Researcher: A charged glutamate lies on a strand of the target, near a tryptophan and an isoleucine. That patch belongs to an ATP-dependent DNA ligase, and the binder is a helical minibinder of 78 residues.

The target sequence is: MIKPMLCMDGDVSDLRRLGWAAEWKWDGTRVLIIKENGEVTLQNRDGIIYTRRLPEVVEAAENIPGDFTLDAEVVYINPKTGREEFTPCQRRCSTKDLGKIYYLKAKYPITVEAFDILKLDGKIVETFPWEKRKRLLWGLLDHHEGIFQYVQHRFDLEQFWEEVKRREGEGLILKDVNSPYKRERSYSWLKLKNWRHRICDVVGYTAGKNSRSHFFGSLVLAENGRYVGVVGSGFNDWELRRIKDLFADAQKISKPFEIGEPYTAVKTNLKVQVKYYQITENNVMRFPVFERIVT

The starting binder is: SLEEAFVAFVREQFAEFDASPEGAARSAQALQAFMDRHGLGEKERQVLSRLFLRNAIQFGTVEEQVEFVRRKLRRLAQ

Structure prediction before any mutation:
């Protein structure tokens, strides 16, 4: 089991760093591709073995000469929309049944977006600077005409960030060009998330637990009468108390939505601002965080 | 040639930058029409789709993207 390098959180001020590069933050599943003595093993970031779940990745790696260990993101791009979709990729990686694996392989073709190399032909290269590891990775993949794709990097960090925003991408990964690969969370890789913002109607709340038992767990949210998710984090103590007080006076109503867990539906004028990554195909905010009461 | 036609297609599609979901969908549909018009088999479609859809977002200029596409197409011809 290899523990891959993990990012720290960055912010827009990091776009002005000298000696740093940026890469597109791919929205998929982290996979390590380990080829030793010609035998390919795939593992996720937690060490779960994916080898049999992604047979086309194994086959493609077998066709690349030599031995290596690559760090990558497995990605599905919908050919009808041209956009990354996380859920089909997750479904590919979680399916163990052989018949379903081959059905999903045909339905959801993936790419392997390789961004780093840890070992090449028996030599551990993790101590090399990022820029040298990228040159080795380029040399390995440049002649490969299959699903393994080299992740390009750019040095125009601010301009690349503006393009991420225009393209509604997930974000960037900023990398110190002189840094080694470290099998841990490191300040040498900074993730810059393209947060989006939305004002939602509060239509209910879930029960709080532990320190939250006197308040609520999550707010149940709608926009234009349509369910858009729940938000359970980002509140300060004043916000928790104010919202609790509003709920105490609110008329309880029939649930407007079924959300897969118990909640109390209320009639309020409460509106909140939430930040999130993206909207799923089911119109639900992914990774929502409460920002403020709008009223 | 197919290479020249595809390079011209890539240049045309990226000269009109549109990052919206609607723009991405139009570009994906245009690629399907290009591949249909040229009678491409499944392997060729997968290659061109990877070169077009994946690389739309990683280069700073259309010229950089065109040169990448040309290089990859030349290697496939070998």
């Amino acid at each position: 089991m290899i523990k891959p390098m993990l990012c720290m959180d960055g912010d827009v001020s990091d776009l002005r760093r000298l000696g740093w590069a940026a890469e597109w933050k791919w929205d998929g599943t982290r996979v390590l591709i380990i080829k030793e003595n010609g035998e390919v093993t795939l593992q996720n970031r937690d060490g779960i073995i994916y080898t049999r779940r992604l047979p086309e990745v194994v086959e493609a790696a077998e066709n690349i000469p030599g031995d290596f260990t690559l760090d990558a993101e497995v990605v599905y791009i919908n050919p009808k929309t041209g956009r990354e979709e996380f859920t089909p990729c997750q479904r590919r990686c979680s399916t163990k049944d052989l018949g379903k694996i081959y059905y999903l392989k045909a339905k959801y073709p993936i790419t392997v977006e390789a961004f780093d190399i840890l070992k090449l032909d028996g030599k551990i290269v993790e101590t090399f600077p990022w820029e040298k590891r990228k040159r080795l990775l380029w040399g390995l993949l440049d002649h490969h005409e299959g699903i393994f794709q080299y992740v390009q990097h750019r040095f125009d960090l601010e301009q690349f960030w503006e393009e991420v925003k225009r393209r509604e991408g997930e974000g960037l990964i900023l990398k110190d060009v002189n840094s080694p690969y470290k099998r841990e969370r490191s300040y040498s890789w900074l993730k810059l998330k393209n947060w989006r913002h939305r004002i939602c109607d509060v239509v209910g709340y879930t029960a709080g637990k532990n320190s939250r038992s006197h308040f609520f767990g999550s707010l149940v949210l709608a926009e234009n009468g349509r369910y858009v998710g729940v938000v359970g984090s980002g509140f300060n103590d004043w916000e928790l108390r104010r919202i609790k007080d509003l709920f105490a006076d609110a008329q309880k109503i029939s649930k407007p939505f079924e959300i897969g867990e118990p909640y109390t539906a209320v009639k309020t004028n409460l509106k909140v601002q939430v930040k999130y990554y993206q909207i799923t195909e089911n119109n639900v905010m992914r990774f929502p965080v409460f920002e403020r009461i709008v009223t | 040639s197919l290479e020249e036609a595809f390079v011209a297609f890539v240049r045309e599609q990226f000269a009109e930058f549109d990052a919206s979901p609607e723009g991405a969908a139009r570009s994906a549909q245009a690629l399907q029409a290009f591949m249909d018009r040229h009678g491409l088999g499944e392997k060729e479609r997968q290659v061109l789709s990877r070169l077009f859809l994946r690389n739309a977002i990683q280069f700073g200029t259309v010229e950089e993207q065109v040169e990448f596409v040309r290089r990859k197409l030349r290697r496939l011809a070998q």

Modeller: Every structure and outcome here is a computed prediction, with no binding measurements behind it. Each design makes one edit to the binder and is compared with the parent, the best design so far.

Researcher: Binder Pro21, in helix 2, rests against target Glu168. What does P21E do?

Modeller: It is predicted to impair binding, and no reliable pose emerges. A glutamate would bring negative charge close to Glu168 and give up proline's rigidity; either could matter.

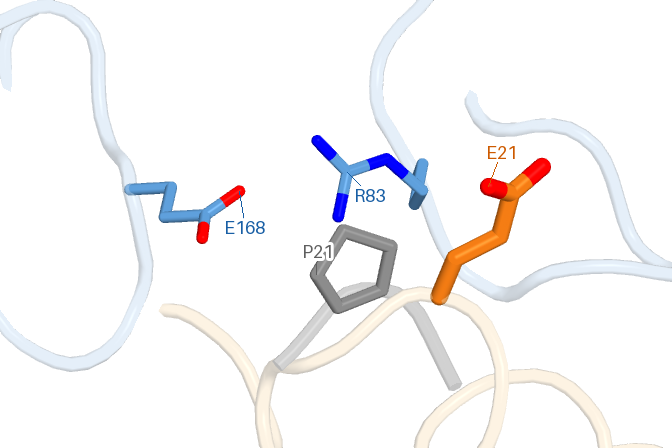
P21E near target Arg83 and Glu168, with the old side chain gray, the new one orange and target residues blue. In every panel, a dashed line is a polar contact in that particular model; some don't hold up in repeat predictions, and the text doesn't count them.

Researcher: Arg50, in binder helix 3, lies against target Thr111 and Gly146 and hydrogen-bonds to the Gly146 backbone. What about R50H?

Modeller: Predicted binding is impaired, and the placement is uncertain. Histidine is shorter and mostly uncharged, so it may not reach that backbone.

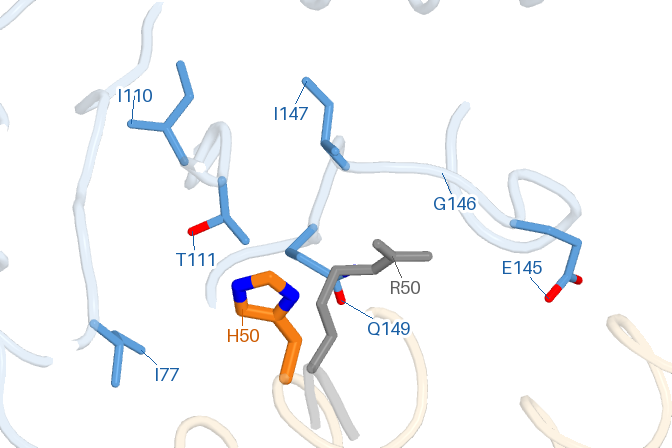
R50H with target residues including Thr111, Gly146 and Gln149.

Researcher: Phe59, in a binder loop, touches target Gln152, and its backbone hydrogen-bonds to Arg154. How does F59L fare?

Modeller: Predicted binding is about the same, so the parent stays. Leucine still touches Gln152, though the hydrogen bond goes, as does binder Ile57's contact with target Arg167. The aromatic ring appears dispensable.

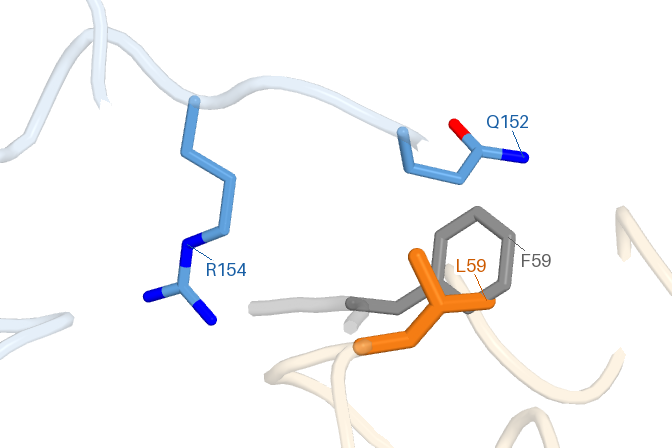
F59L beside target Gln152 and Arg154.

Researcher: Next door, binder Gln58 presses on target Gln152 and hydrogen-bonds to its backbone. And Q58S?

Modeller: The edit leaves predicted binding essentially unchanged and is not kept. Serine only grazes target Arg167, while binder Leu53 settles against target Pro79, perhaps offsetting the loss.

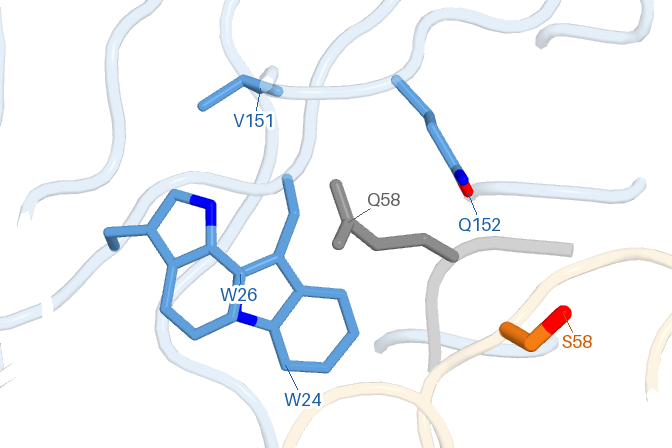
Q58S with target Trp24, Trp26, Val151 and Gln152.

Researcher: That Leu53, in helix 3, only brushes target Ile77, Pro79 and Gly82 in the parent. What happens with L53A?

Modeller: It is predicted to impair binding, with no dependable pose. Such light contacts hardly explain that, though leucine may shield the nonpolar patch or support the binder's fold.

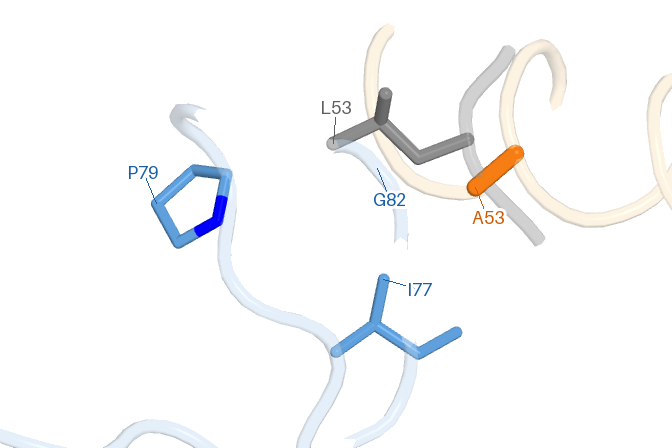
L53A near target Ile77, Pro79 and Gly82.

Researcher: Binder Arg54, also in helix 3, forms a salt bridge with target Glu113, the strand glutamate. It hydrogen-bonds to the Tyr150 backbone and touches Trp26, Ile77 and Gln149. What does R54Y do?

Modeller: It is predicted to impair binding severely, and the complex cannot be placed with confidence. Tyrosine's large, rigid ring may fit poorly where arginine can bend.

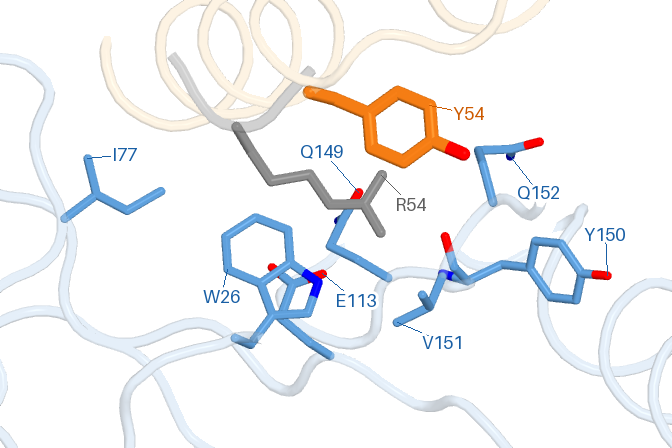
R54Y laid onto the parent's pose, with target residues including Trp26, Ile77 and Glu113.

Researcher: And R54L, replacing the same salt-bridging arginine?

Modeller: Predicted binding is again greatly impaired, without a trustworthy pose. Leucine cannot hydrogen-bond through its side chain, so it might cover Glu113 while offering it no partner.

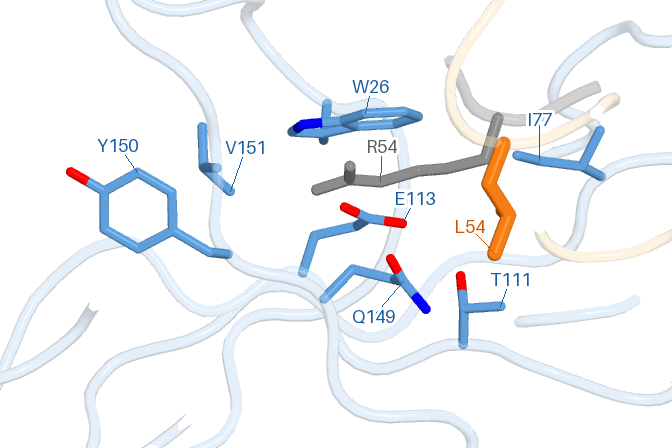
R54L with target residues including Ile77, Thr111 and Glu113.

Researcher: Binder Ala28, in helix 2, sits against target Thr81. How about A28S?

Modeller: The edit is predicted to impair binding and leaves the pose unresolved. Serine is more polar and less favorable in a helix, which may suit this small contact poorly.

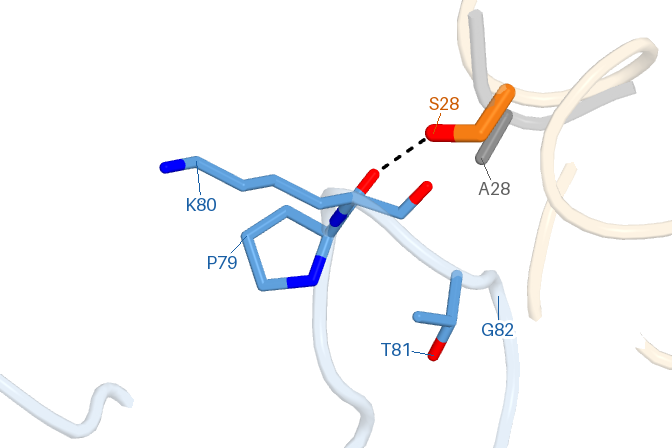
A28S beside the target loop from Pro79 to Gly82.

Researcher: Back at binder Arg54, with its salt bridge to target Glu113, what comes of R54H?

Modeller: It is predicted to improve binding greatly, and this design becomes the parent. His54 nestles against target Ile77 and Thr111 and hydrogen-bonds to Thr111 and Glu113. Binder Ala19 gains a backbone-to-backbone hydrogen bond with target Arg167, which Pro21 now touches too. The salt bridge is evidently not essential. A compact polar ring probably fits the space and satisfies its polar groups, where tyrosine is too bulky and leucine too nonpolar.

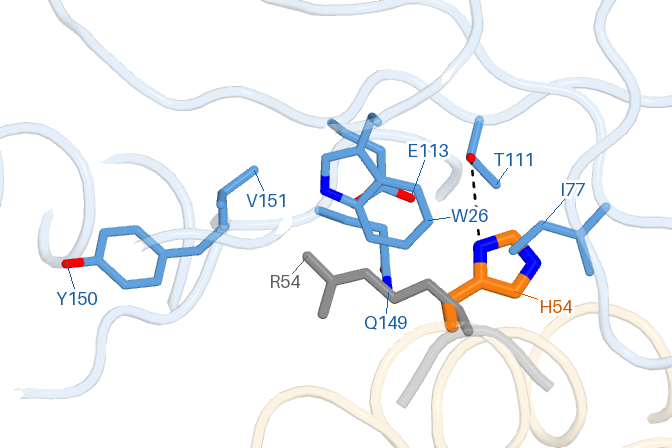
R54H with target residues including Ile77, Thr111 and Glu113.

Researcher: In this parent, binder Phe59 still touches target Gln152 and bonds to Arg154 through its backbone. What about F59V?

Modeller: Binding is predicted to be impaired. Valine only skims Gln152, Arg154 and Glu163. Binder Arg50, Asn55 and Phe68 gain contacts, but Pro21 leaves target Arg167 and binder Arg71 loses its salt bridge to target Asp142. Leucine also dropped the backbone bond without a penalty, so valine's short, branched shape is the likelier problem.

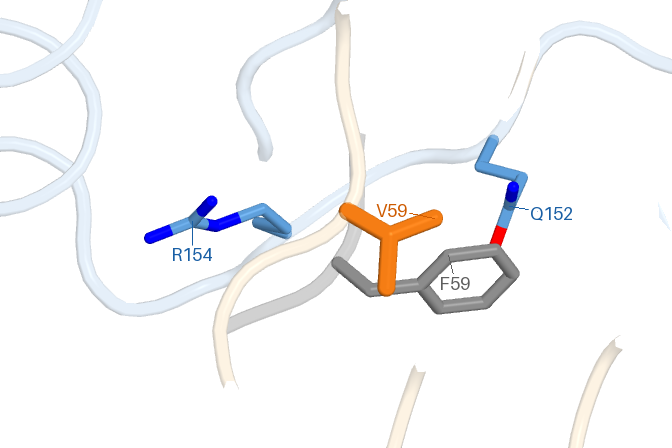
F59V beside target Gln152 and Arg154.

Researcher: Gly60, in the same binder loop, makes faint contact with target Arg154. What does G60A do?

Modeller: It is predicted to improve binding, and the edit joins His54 in the parent. The methyl group rests on Arg154 and may also stiffen the loop. Binder Ala19, Ser20 and Ala24 gain contacts with target Glu163, Arg166 and Arg83 respectively, while Ala28 leaves Thr81 and Ile57 leaves Arg167. A shift of the whole binder may therefore contribute.

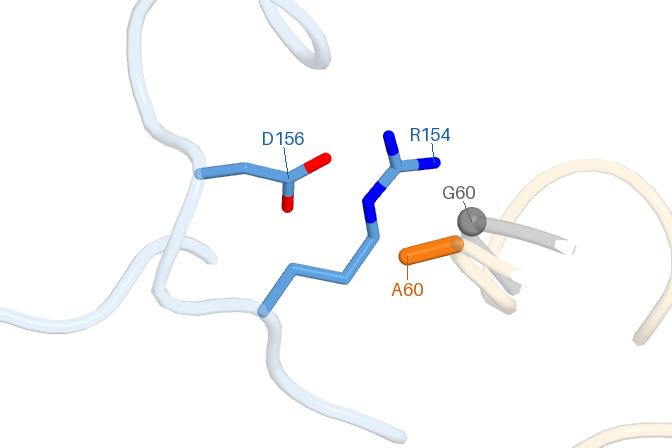
G60A near target Arg154 and Asp156.

Researcher: Binder Asp18, in helix 1, forms a salt bridge with target Arg166. And D18Q?

Modeller: Predicted binding improves, and Gln18 is carried forward. It only grazes Arg166 and Arg167, and binder Ala19 loses its contacts with that target helix. However, binder Phe17 now lies against Arg167 and hydrogen-bonds to it through the backbone, and Ala25 meets target Thr81. This rearrangement may be worth more than the salt bridge.

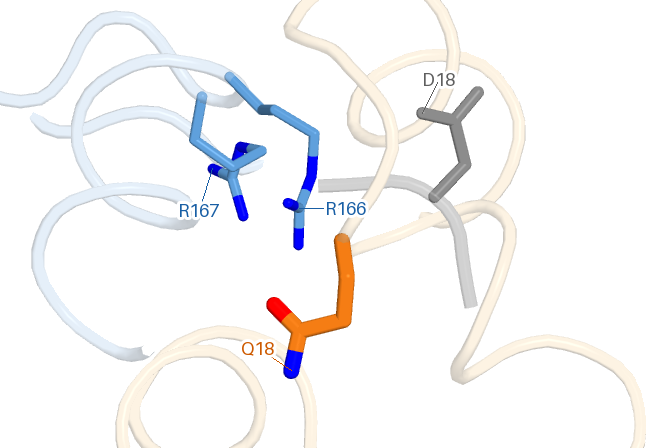
D18Q beside target Arg166 and Arg167.

Researcher: Binder Arg50 now touches target Thr111, Gly146 and Gln149, still bonding to the Gly146 backbone. How does R50E fare?

Modeller: It is predicted to impair binding. Glutamate keeps only the Thr111 contact, although binder Asn55 gains a hydrogen bond to Gln149. Glutamate cannot donate to a backbone carbonyl, and together with the histidine result this suggests a need for a long donor.

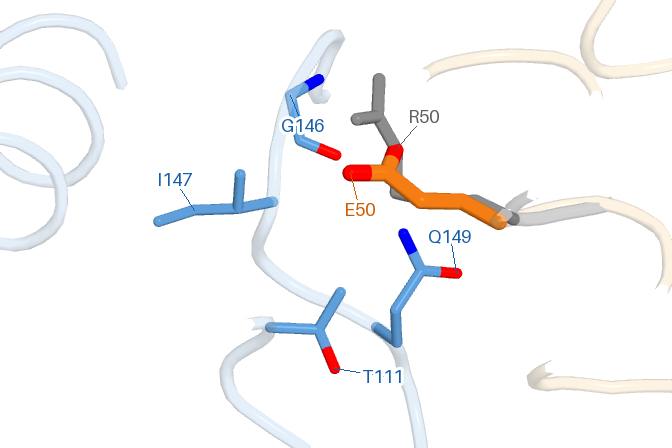
R50E with target Thr111, Gly146, Ile147 and Gln149.

Researcher: Arg71, in binder helix 4, leans on target Trp138 and pairs with Asp142. What about R71K?

Modeller: There is no appreciable change in predicted binding, and the parent stands. Lysine keeps the salt bridge but loses Trp138, so the charge probably matters more than the packing.

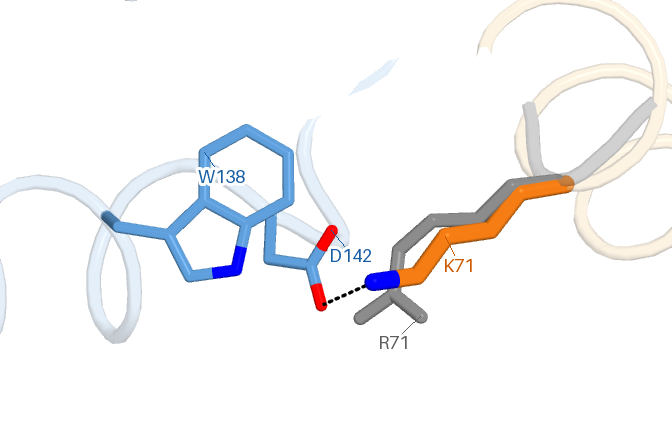
R71K beside target Trp138 and Asp142.

Researcher: Binder Asn55, in helix 3, lightly touches target Gln149, Tyr150 and Gln152. What happens with N55R?

Modeller: Predicted binding stays level, so the edit is dropped. Arg55 hydrogen-bonds to the Tyr150 backbone and binder Arg75 to the Asp142 backbone, while Arg71 leaves Trp138. The new bonds may do little more than replace bonds to water.

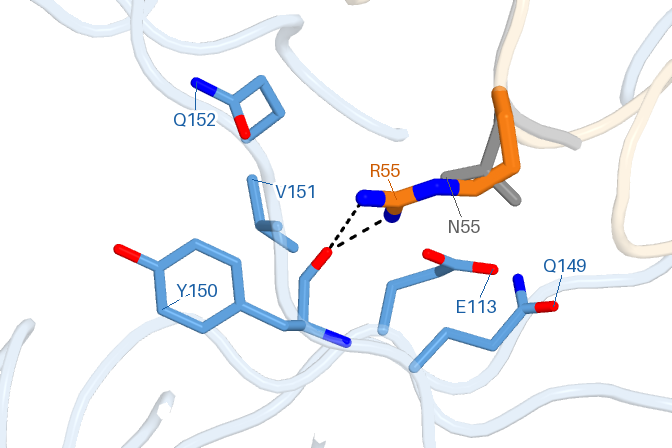
N55R with target residues including Gln149, Tyr150 and Gln152.

Researcher: Binder Gln29, in helix 2, just reaches target Lys80. And Q29L?

Modeller: The edit is about neutral for predicted binding and is not adopted. Leucine makes equally faint contact, though binder Ala28 now meets Lys80. This position seems too peripheral for a nonpolar side chain to bury much.

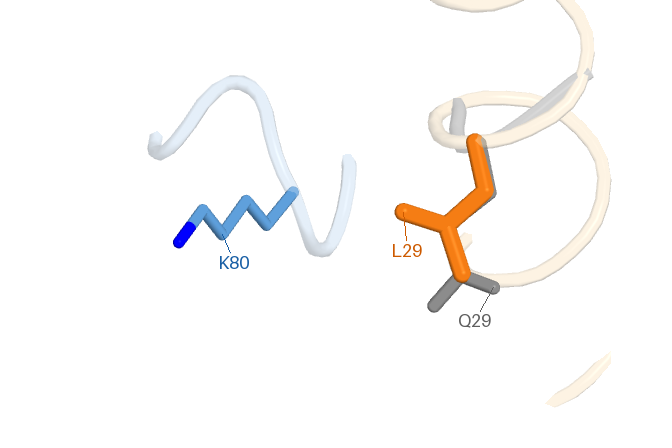
Q29L near target Lys80.

Researcher: What does F59R do to binder Phe59's contact with target Gln152 and its backbone bond to Arg154?

Modeller: Predicted binding holds steady, and the parent is retained. Arginine preserves both interactions; elsewhere, binder Asn55 bonds to target Gln149 and Arg71 leaves Trp138. Like phenylalanine and leucine, arginine has an unbranched first carbon and enough length to reach Gln152, which may be what valine lacks.

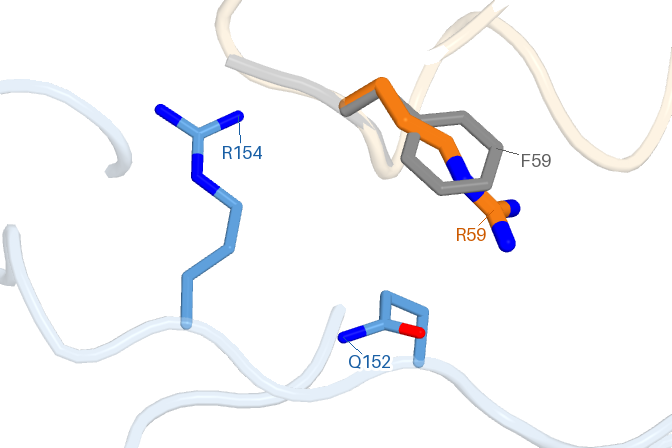
F59R beside target Gln152 and Arg154.

Researcher: Which design comes out best overall?

Modeller: The one carrying R54H, G60A and D18Q. It is predicted to bind far better than the start, with a confidently modelled interface.

Its sequence is: SLEEAFVAFVREQFAEFQASPEGAARSAQALQAFMDRHGLGEKERQVLSRLFLHNAIQFATVEEQVEFVRRKLRRLAQ

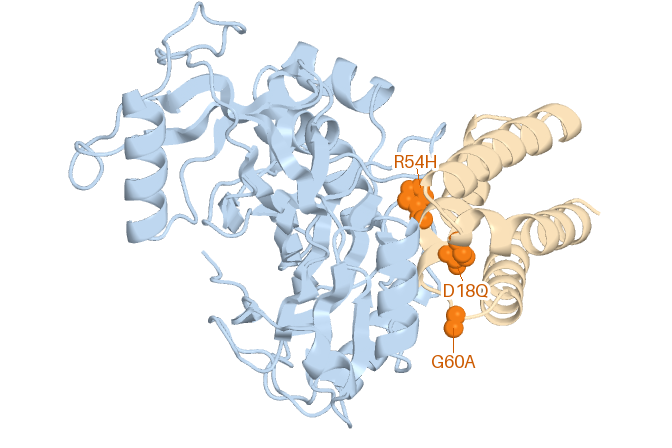
The final complex, with the target pale blue, the binder pale orange and the side chains that differ from the start as orange spheres.

Researcher: So what does this target want from a binder?

Modeller: The predictions favor a compact polar ring at binder position 54, against target Ile77 and Thr111. His54's hydrogen bonds are absent from the final model, so its fit may count for more than any particular bond. They also favor Arg50 reaching the target's Gly146 backbone, alanine at 60 and neutral glutamine at 18.

Around these, binder Phe17, Pro21, Ala24 and Ile57 gather on target Arg167, while Ala25 and Ala28 meet Thr81. Binder Gln58 and Phe59 lie on target Gln152, with serine tolerated at 58 and leucine or arginine at 59. In helix 4, Arg71, Lys72 and Arg75 form salt bridges with target Asp142, and lysine also serves at 71.

The predictions argue most strongly against tyrosine or leucine at 54. They also disfavor histidine or glutamate at 50, glutamate at 21, serine at 28, valine at 59 and trimming Leu53 to alanine.